Antibody design against a BON domain-containing protein

The target, a BON domain-containing protein from Hyphomicrobiales (possibly one domain of it): MAWWIPGSRDVINGIAVTPPEQDAPILVEEAVRLALEKDPLVDAAQVRVGVRRRVVRLTGWTKTEAIRAAAEADAWFVFSVDDVINEIEVGS

The starting antibody Fv: VH: QVQLVESGGGVAQPGRSLRLSCAASGFDLDYFVMHWVRQAPGKGLEWVAGIFSPKDLIYYTDSVKGRFTISRDNSRSTLYLDINSLRAEDTAVYYCARRPAGGRPDRPYLWGLGTLVTVSS VL: DIQVTQSPSSLSAFVGDRVTITCRASQGSAHRLNWYQQKPGRAPKLLISSGYTLQRGVPSRFTASGSGTHFTLTISSLQPEDFATYYCQQRFKFIPLAFGGGTKVDIK

Backbone model:
């Protein structure tokens, strides 16, 4: 539905529907998990995704800072994500 | 120490160009969202441009599109802002800023001290 | 297009006062709104991100709330170090789209 259109304000012609919080977090979480799974740099099994009110929290572990940054970028690219809190630990 | 240091400001005539530099130390700027934010004398803050390297994302505020170019050189740990076709309304202190990467103590929101650009005849 | 208005533009208060600063932003969730403190001659300091998250080293007397398009920053008991200019800022993802005009808080 139309409020996702690039260049649009948060509310467009009263169509800016706020999804039920319970439904929106599940859909956002699934979209982020898919984005991580499609990224060859990221081992999605080592990254945990939490979502509340369109804010994504990433936890878990990556081998390098580069992989940690790639995981964050994957979350930002999900259209319905408003913020990303990246708490992934970097190991040796 | 983690820090940002801007340079390259100065006095310029309208229609001329300047390159602003932001030297980053203590971190790899490729792993963070980086911004330029400006503040005209006695005025509020205005976001200018941003870059996030993992996806080559580059964004500009409408008033500078086509005139300003944000870029980086990771080998020099430096963020740039090329300001072309300077206008009087571009007069401001220019800050570079690093968006935090989560709640980690070693990665807080970070600002430089700013560099002044004055556009006058 | 995107406009963020902030009120009041200035206020004077005593140490210990409760201070409230108001920001009107586009409709959306409070997690798209940040609050900054700026002292003269210094770069801005992020106080509260994503509408609720108090940044490290920021005292708990700072709180934020929001309803609809109306957002507030509250200082529950003003301290001498809190005299500064405060900005709200609406963003889209990591893009800081618009800052409010600022609220200068002066000692009375």
């Amino acid at each position: 539905m139309a409020w996702w259109i690039p260049g649009s304000r948060d509310v467009i012609n009263g169509i800016a529907v706020t999804p039920p919080e319970q439904d929106a977090p599940i859909l956002v979480e699934e979209a982020v998990r898919l984005a991580l799974e499609k990224d060859p740099l990221v081992d999605a099994a080592q990254v945990r995704v939490g979502v509340r009110r369109r804010v994504v929290r990433l936890t878990g572990w990556t081998k390098t800072e580069a992989i940690r940054a790639a995981a964050e970028a994957d979350a930002w690219f999900v259209f319905s994500v408003d913020d990303v809190i990246n708490e992934i630990e970097v190991g040796s | 120490q983690v820090q940002l240091v801007e340079s390259g400001g100065g006095v310029a005539q309208p229609g001329r160009s300047l390159r602003l530099s932001c030297a980053a130390s203590g971190f790899d700027l490729d792993y963070f969202v980086m911004h330029w934010v400006r503040q005209a004398p006695g005025k509020g803050l205005e976001w200018v441009a941003g870059i996030f390297s993992p996806k080559d994302l580059i964004y500009y505020t409408d008033s500078v599109k086509g005139r300003f170019t944000i870029s980086r050189d990771n080998s020099r740990s430096t963020l740039y802002l090329d300001i072309n076709s300077l206008r009087a309304e571009d007069t401001a202190v220019y800050y570079c800023a690093r968006r935090p990467a989560g709640g980690r103590p070693d990665r807080p929101y970070l600002w430089g001290l700013g560099t002044l650009v004055t556009v006058s005849s | 297009d995107i406009q963020v208005t902030q009120s009041p533009s200035s206020l004077s208060a005593f140490v210990g006062d409760r201070v409230t600063i108001t920001c009107r932003a586009s409709q959306g969730s409070a997690h798209r709104l940040n609050w900054y403190q700026q002292k003269p001659g210094r770069a801005p300091k992020l106080l509260i991100s994503s509408g609720y998250t108090l940044q490290r080293g920021v005292p708990s007397r700072f709180t934020a709330s929001g309803s609809g398009t109306h957002f507030t920053l509250t200082i529950s008991s003003l301290q001498p170090e809190d005299f500064a200019t405060y900005y709200c800022q609406q963003r889209f993802k990591f893009i800081p789209l618009a800052f409010g005009g600022g609220t200068k808080v002066d000692i009375k």

Binder residues are marked VH or VL, and unmarked residues belong to the target. Numbering is sequential along each chain and follows no antibody scheme.

The site includes a helix that presents small alanines (Ala66, Ala69, Ala73), two aromatic rings (Trp76, Phe77) and several charges (Glu65, Arg68, Glu72, Asp74). Beyond it, a loop leads through Asp82 and Asp83 into a strand. At the start, VH covers most of the helix, while VL meets Trp76, the loop and its aspartates. All structures here are predicted, and every change in binding is computed from them rather than measured.

1. The first trial changes VH Leu57 to Arg and VL Ser29 to Phe. The leucine rests against Phe77, while the serine has no stable contact. Computed binding goes down, so the starting design remains the running best. The variant cannot be placed reliably on the target, leaving no new contacts to inspect. A charged arginine may be a poor partner for Phe77, but the bulky new phenylalanine could also be responsible.

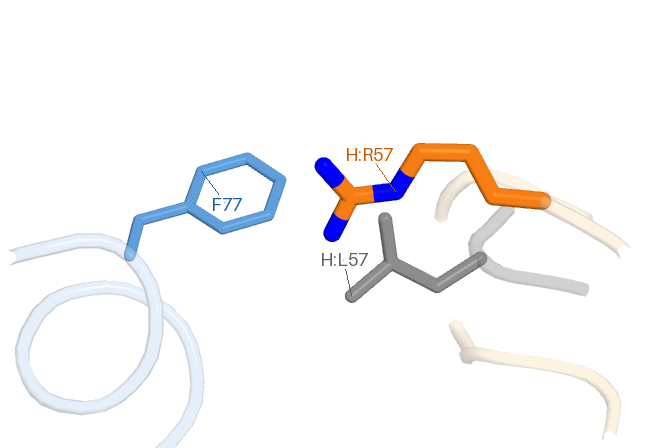
VH Leu57 to Arg beside Phe77, with the old side chain in gray, the new one in orange and the target in blue. In every panel, a dashed line is a polar contact in that particular model; a bond that most other predictions lack is treated as absent in the text.

2. VH Leu57 to Ile is tried alone, again replacing the leucine that lies against Phe77. The mutation is expected to enhance affinity and is carried forward. Isoleucine keeps the Phe77 contact, and the binder shifts on the target. The two side chains have the same size and similar hydrophobicity, so the gain probably comes from shape: branching nearer the backbone may fit better beside the ring.

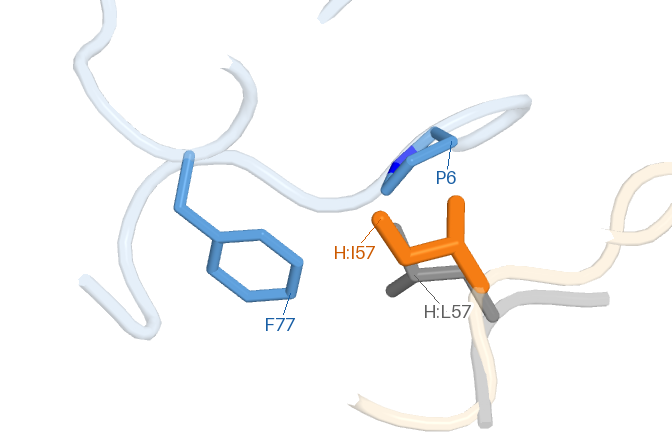
VH Leu57 to Ile, with the target's Pro6 and Phe77.

3. This trial combines VH Lys55 to Leu with VL Phe94 to Glu. The lysine lies along Ala73, Asp74 and Phe77 and forms a salt bridge with Asp74, while the phenylalanine touches Trp76. The variant is a far poorer predicted binder and is dropped. Its placement is uncertain, but chemistry suggests two costs. Leucine cannot pair with an aspartate, and glutamate puts a charge where a ring met the tryptophan.

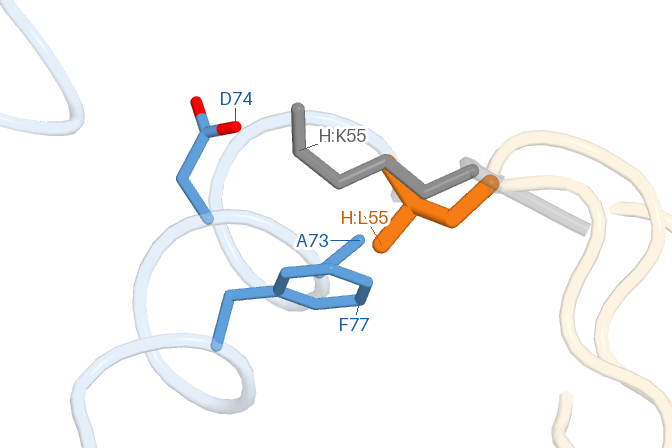
VH Lys55 to Leu, with the target's Ala73, Asp74 and Phe77.

4. Next come VH Val33 to Ile and VH Ala101 to Ser. Neither old residue holds a steady contact in the running best. Computed binding goes up, and both mutations are kept. The longer isoleucine reaches Trp76, and the serine hydrogen-bonds to Arg68 and Glu72. As the binder shifts, VH Phe52 and VL Phe94 also meet Phe77. Fuller packing around the rings and a hydroxyl near two charges could each help, and the trial does not separate them.

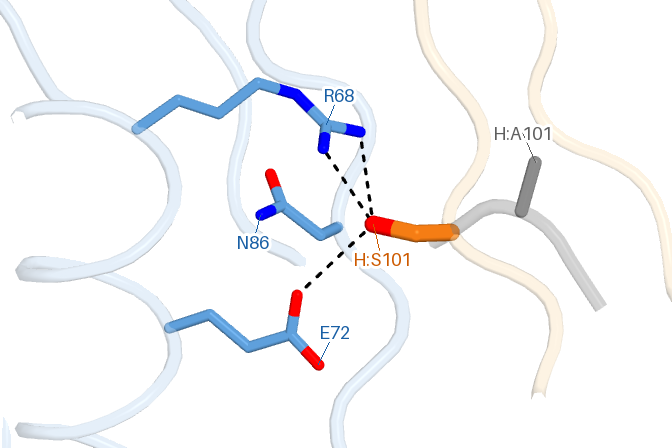
VH Ala101 to Ser, with the target's Arg68, Glu72 and Asn86.

5. The mutations are VH Phe52 to Ile and VH Arg107 to Lys. The phenylalanine contacts Ala73, Trp76 and Phe77. The arginine forms a salt bridge with Glu65 and lies against Arg68 despite their like charges. The variant scores far below the running best in predicted binding, and no dependable arrangement emerges for it. Isoleucine may cover the helix less well, or lysine, though still positive, may lack the reach and flat guanidinium group of arginine.

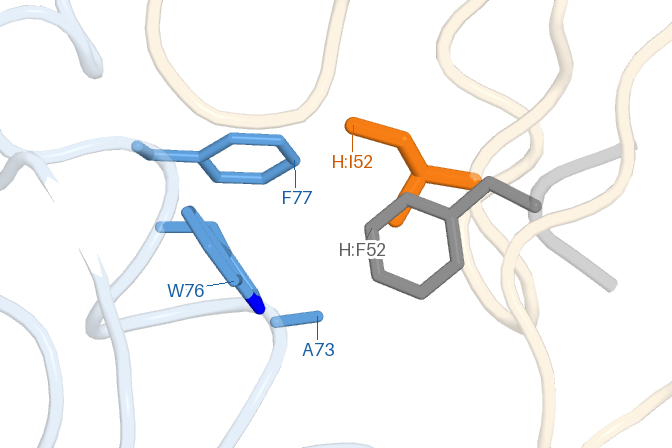
VH Phe52 to Ile, with the target's Ala73, Trp76 and Phe77.

6. VH Tyr31 to Gln is paired with VL Ser29 to Met. The tyrosine covers Glu65, Ala66 and Ala69, and the serine still has no regular partner. The pair is expected to reduce affinity sharply and is discarded. The modelled complex is too uncertain to give contacts. Alanines leave a shallow surface that a broad ring may cover better than a flexible, polar glutamine, although a cost from the methionine cannot be excluded.

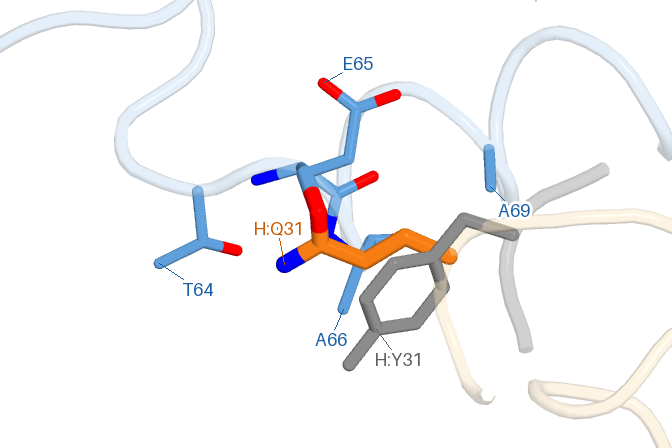
VH Tyr31 to Gln, with the target's Thr64, Glu65, Ala66 and Ala69.

7. This trial changes VH Arg107 to Gly and VL Phe94 to Leu. The arginine pairs with Glu65 and touches Arg68, while the phenylalanine spans Trp76 and Phe77. Computed binding goes down steeply, and the running best stands. Glycine makes no lasting contact, and leucine retains only Trp76. In the shifted complex VH Phe52 loses both rings, though VH Pro54 gains Ala69 and VL Ser29 hydrogen-bonds to Asp82. The lost salt bridge and thinner aromatic packing probably outweigh those additions.

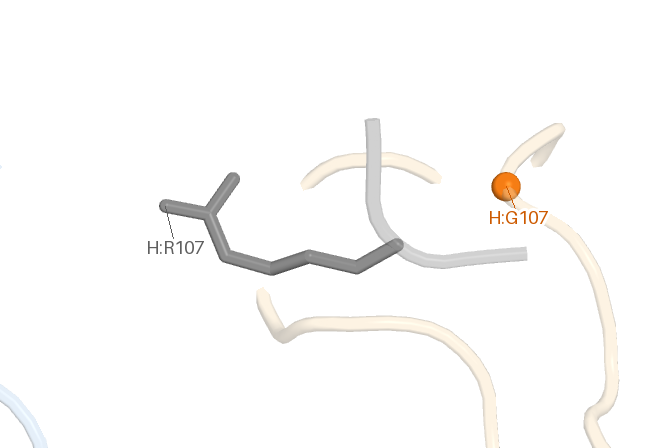
VH Arg107 to Gly, with no target residue near enough to be drawn.

8. VH Pro54 to Leu comes with VH Gly103 to Tyr. The proline only grazes Ala69, and the glycine brushes Arg68 and the stretch from Asn86 to Ile88. The variant is a better predicted binder and becomes the running best. Leucine now sits against Ala69, while tyrosine meets Ile85 and makes a backbone hydrogen bond to Glu87. The binder moves, and VH Phe52 loses Trp76. Both larger side chains turn marginal contacts into real packing, so either may account for the gain.

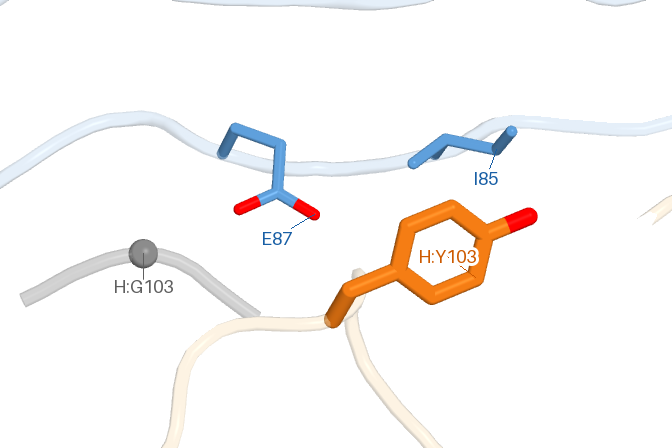
VH Gly103 to Tyr, with the target's Ile85 and Glu87.

9. Here the mutations are VL Tyr52 to Ser and VL Lys93 to Arg. The tyrosine leans on Arg53. The lysine lies against Trp76 and hydrogen-bonds to the backbone of Trp76, Val78 and Val81. The variant is a poorer predicted binder and is set aside. Serine loses Arg53, while arginine gives up the Val78 bond but adds packing with Phe79. VH Phe52 and VH Leu54 also gain contacts on the helix. Removing the tyrosine is a plausible cost, though this trial does not isolate it.

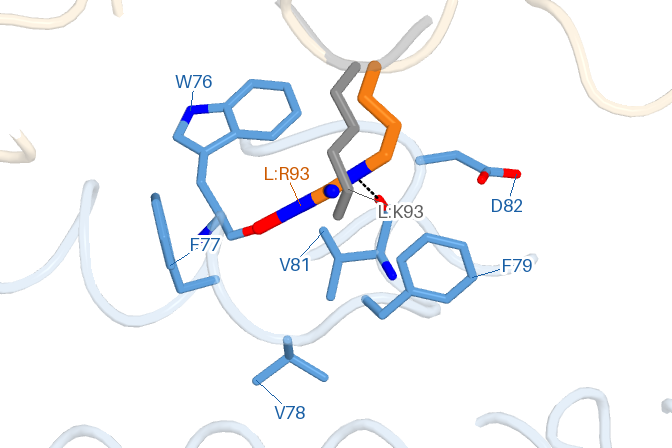
VL Lys93 to Arg, with the target's Trp76, Phe77, Val78, Phe79, Val81 and Asp82.

10. VH Tyr31 to Met and VL Tyr52 to Gln replace two rings, the first on Glu65, Ala66 and Ala69 and the second on Arg53. Computed binding goes down, and neither is kept. Methionine touches the same helix residues, but glutamine does not hold Arg53. VL Arg91 loses its bond to the Asp82 backbone and its packing with Asp83, while VH Arg104 trades packing against Glu89 for a salt bridge with it. The weakened VL contacts may explain the decline, or methionine may be an imperfect substitute for a ring.

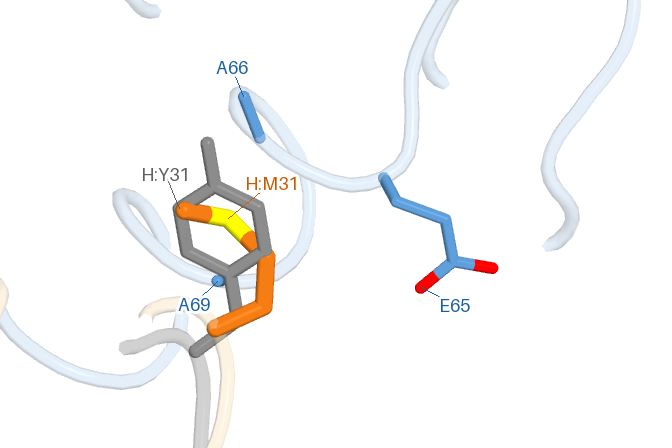
VH Tyr31 to Met, with the target's Glu65, Ala66 and Ala69.

11. This trial takes VH Gly102 to Glu and VL Tyr52 to Leu. The glycine skims Ile85, Asn86 and Glu87, and the tyrosine rests on Arg53. Together they are expected to reduce affinity, so the running best is unchanged. Glutamate gains a salt bridge with Arg68 and touches Asn86. However, VH Ser101 and VH Tyr103 lose their backbone hydrogen bonds, VH Arg104 loses its packing with Glu89, and leucine hardly reaches Arg53. A new salt bridge may not repay a disturbed loop and a lost ring contact.

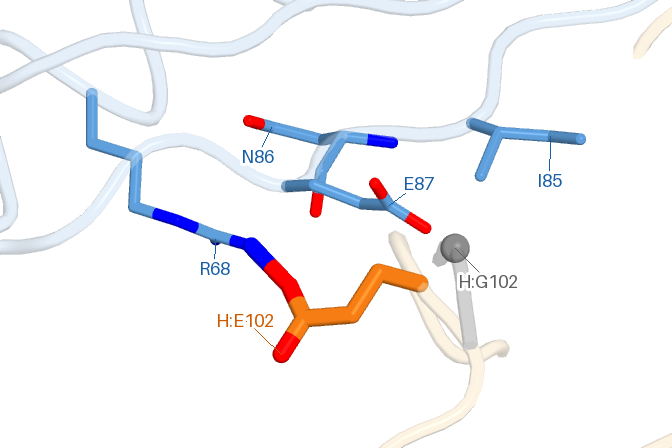
VH Gly102 to Glu, with the target's Arg68, Ile85, Asn86 and Glu87.

12. VL Arg32 to Lys is combined with VL Ile95 to Phe. The arginine forms a salt bridge with Asp82 and hydrogen-bonds to the Arg53 backbone, close to the like-charged Arg54. The isoleucine touches Trp4. In predicted binding the variant scores far below the running best. Lysine still touches Asp82 but makes neither polar link, and phenylalanine finds no stable partner. VH Tyr31 loses Glu65 and VH Ser101 its bonds to Arg68, although VH Lys55 regains its salt bridge with Asp74. Charge alone may not replace arginine's hydrogen bonding, or the new ring may push the binder out of place.

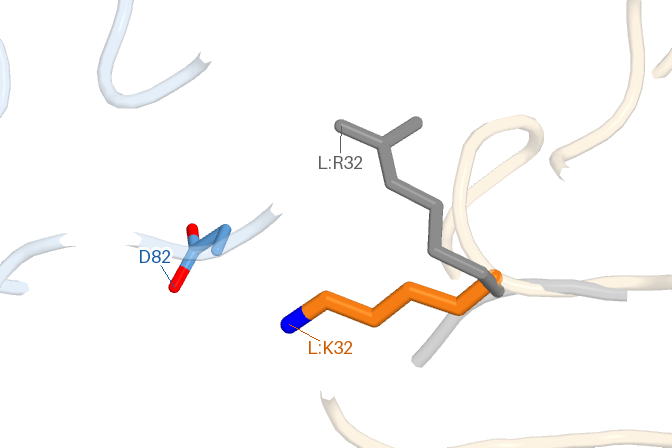
VL Arg32 to Lys, with the target's Asp82.

13. The next pair is VH Arg107 to Tyr and VL Phe92 to Ile. The arginine engages Glu65 and Arg68, and the phenylalanine contacts Trp4 and Val17. The result is a poorer predicted binder, which is not retained. Neither new residue keeps hold of the target, and the antibody settles in a different orientation. Losing the salt bridge or the hydrophobic contacts could be the cause, but such a rearrangement makes local explanations tentative.

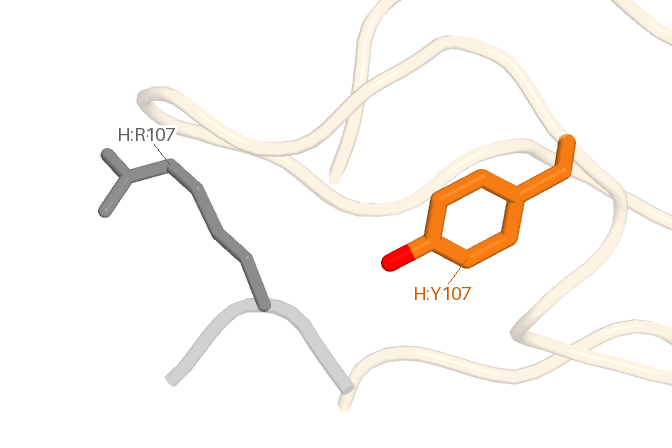
VH Arg107 to Tyr, with no target residue within drawing range.

14. VH Arg107 to Leu accompanies VL Arg91 to Lys. The first arginine pairs with Glu65 beside Arg68, and the second pairs with Asp83 and hydrogen-bonds to the Asp82 backbone. Computed binding goes down by a large margin, and both mutations are dropped. Leucine has no consistent contact, and lysine keeps only the backbone bond. VH Ser101 loses Glu72 and VH Tyr103 loses Ile85 and Glu87, though new contacts appear elsewhere in VH. The loss of both salt bridges is a likely contributor.

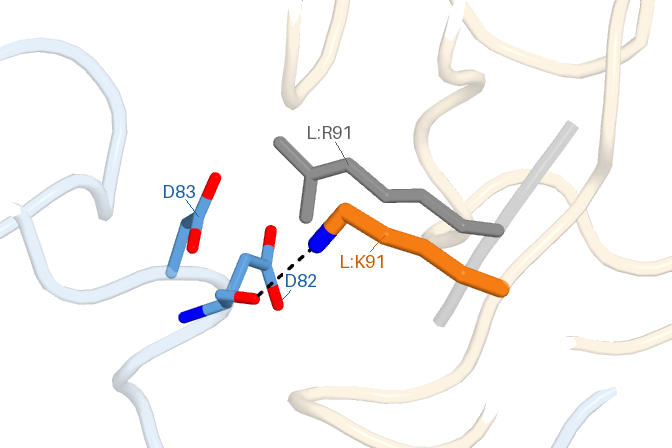
VL Arg91 to Lys, with the target's Asp82 and Asp83.

15. This trial joins VH Phe52 to Leu with VL Lys93 to Arg. The phenylalanine now rests only on Ala73, while the lysine touches Trp76 and bonds to the backbone of Trp76, Val78 and Val81. The pair is expected to enhance affinity and is kept. Leucine just brushes Ala73 and Trp76, but VH Ile33 gains packing with Trp76, VH Leu54 with Ala73 and VH Lys55 with Asp74. Arginine keeps the lysine's contacts and adds both packing and a backbone bond with Phe79. The smaller leucine may let its neighbours settle closer. The same arginine appears in the poorer variant of trial 9, so neither mutation can take sole credit.

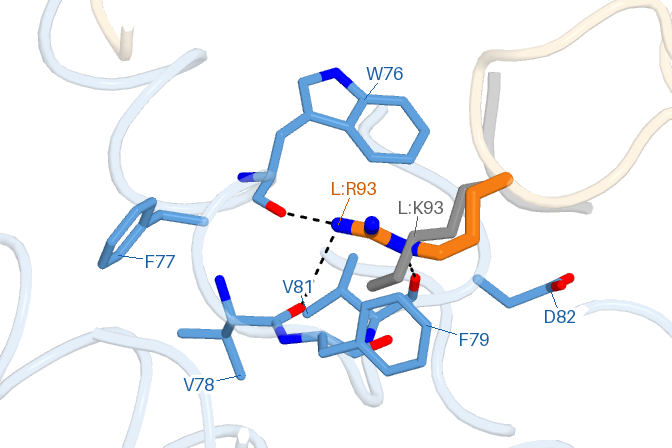
VL Lys93 to Arg, shown with Trp76, Phe77, Val78, Phe79, Val81 and Asp82 of the target.

The design from trial 15 is the best overall: VH: QVQLVESGGGVAQPGRSLRLSCAASGFDLDYFIMHWVRQAPGKGLEWVAGILSLKDIIYYTDSVKGRFTISRDNSRSTLYLDINSLRAEDTAVYYCARRPSGYRPDRPYLWGLGTLVTVSS VL: DIQVTQSPSSLSAFVGDRVTITCRASQGSAHRLNWYQQKPGRAPKLLISSGYTLQRGVPSRFTASGSGTHFTLTISSLQPEDFATYYCQQRFRFIPLAFGGGTKVDIK

Its VH carries Val33 to Ile, Phe52 to Leu, Pro54 to Leu, Leu57 to Ile, Ala101 to Ser and Gly103 to Tyr, and its VL carries Lys93 to Arg. It is a far better predicted binder than the starting design, and its interface is modelled with confidence.

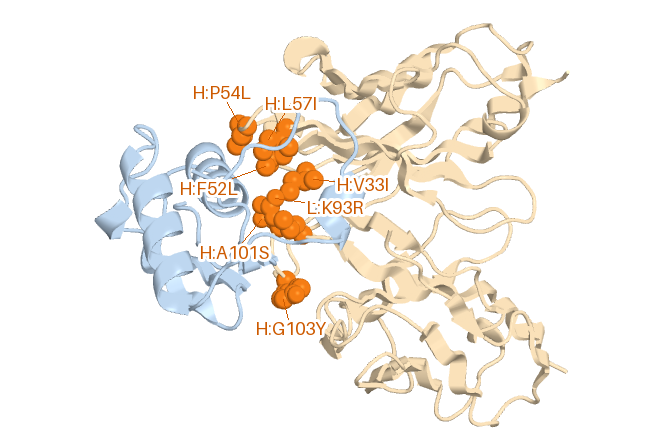
The final complex, with the target in pale blue, the binder in pale orange and the side chains that differ from the start as orange spheres.

Along the helix, the predictions favor well-fitted hydrophobic cover: tyrosine at VH 31 and leucine at VH 54 over the alanines, and isoleucines at VH 33 and VH 57 with phenylalanine at VL 94 around Trp76 and Phe77. VH 52 need not be aromatic, since the best design has leucine there. That design also places a small hydroxyl at VH 101 for Arg68 and Glu72, and a ring at VH 103 for Ile85.

Around this core, the predictions favor positive side chains facing the target's acids: VH Lys55 at Asp74, VH Arg107 at Glu65, and VH Arg99, VL Arg32 and VL Arg91 at the Asp82 and Asp83 pair. VL 93 suits a long, basic hydrogen-bond donor directed at the backbone from Trp76 to Val81.

They argue against replacing VH Arg107, VL Arg32 or VL Arg91, even with lysine, against removing the rings at VH 31, VL 52, VL 92 or VL 94, and against adding charge at VH 57, VH 102 or VL 94. Only the isoleucine at VH 57 is tested alone, so the other preferences are inferences from paired mutations and modelled contacts.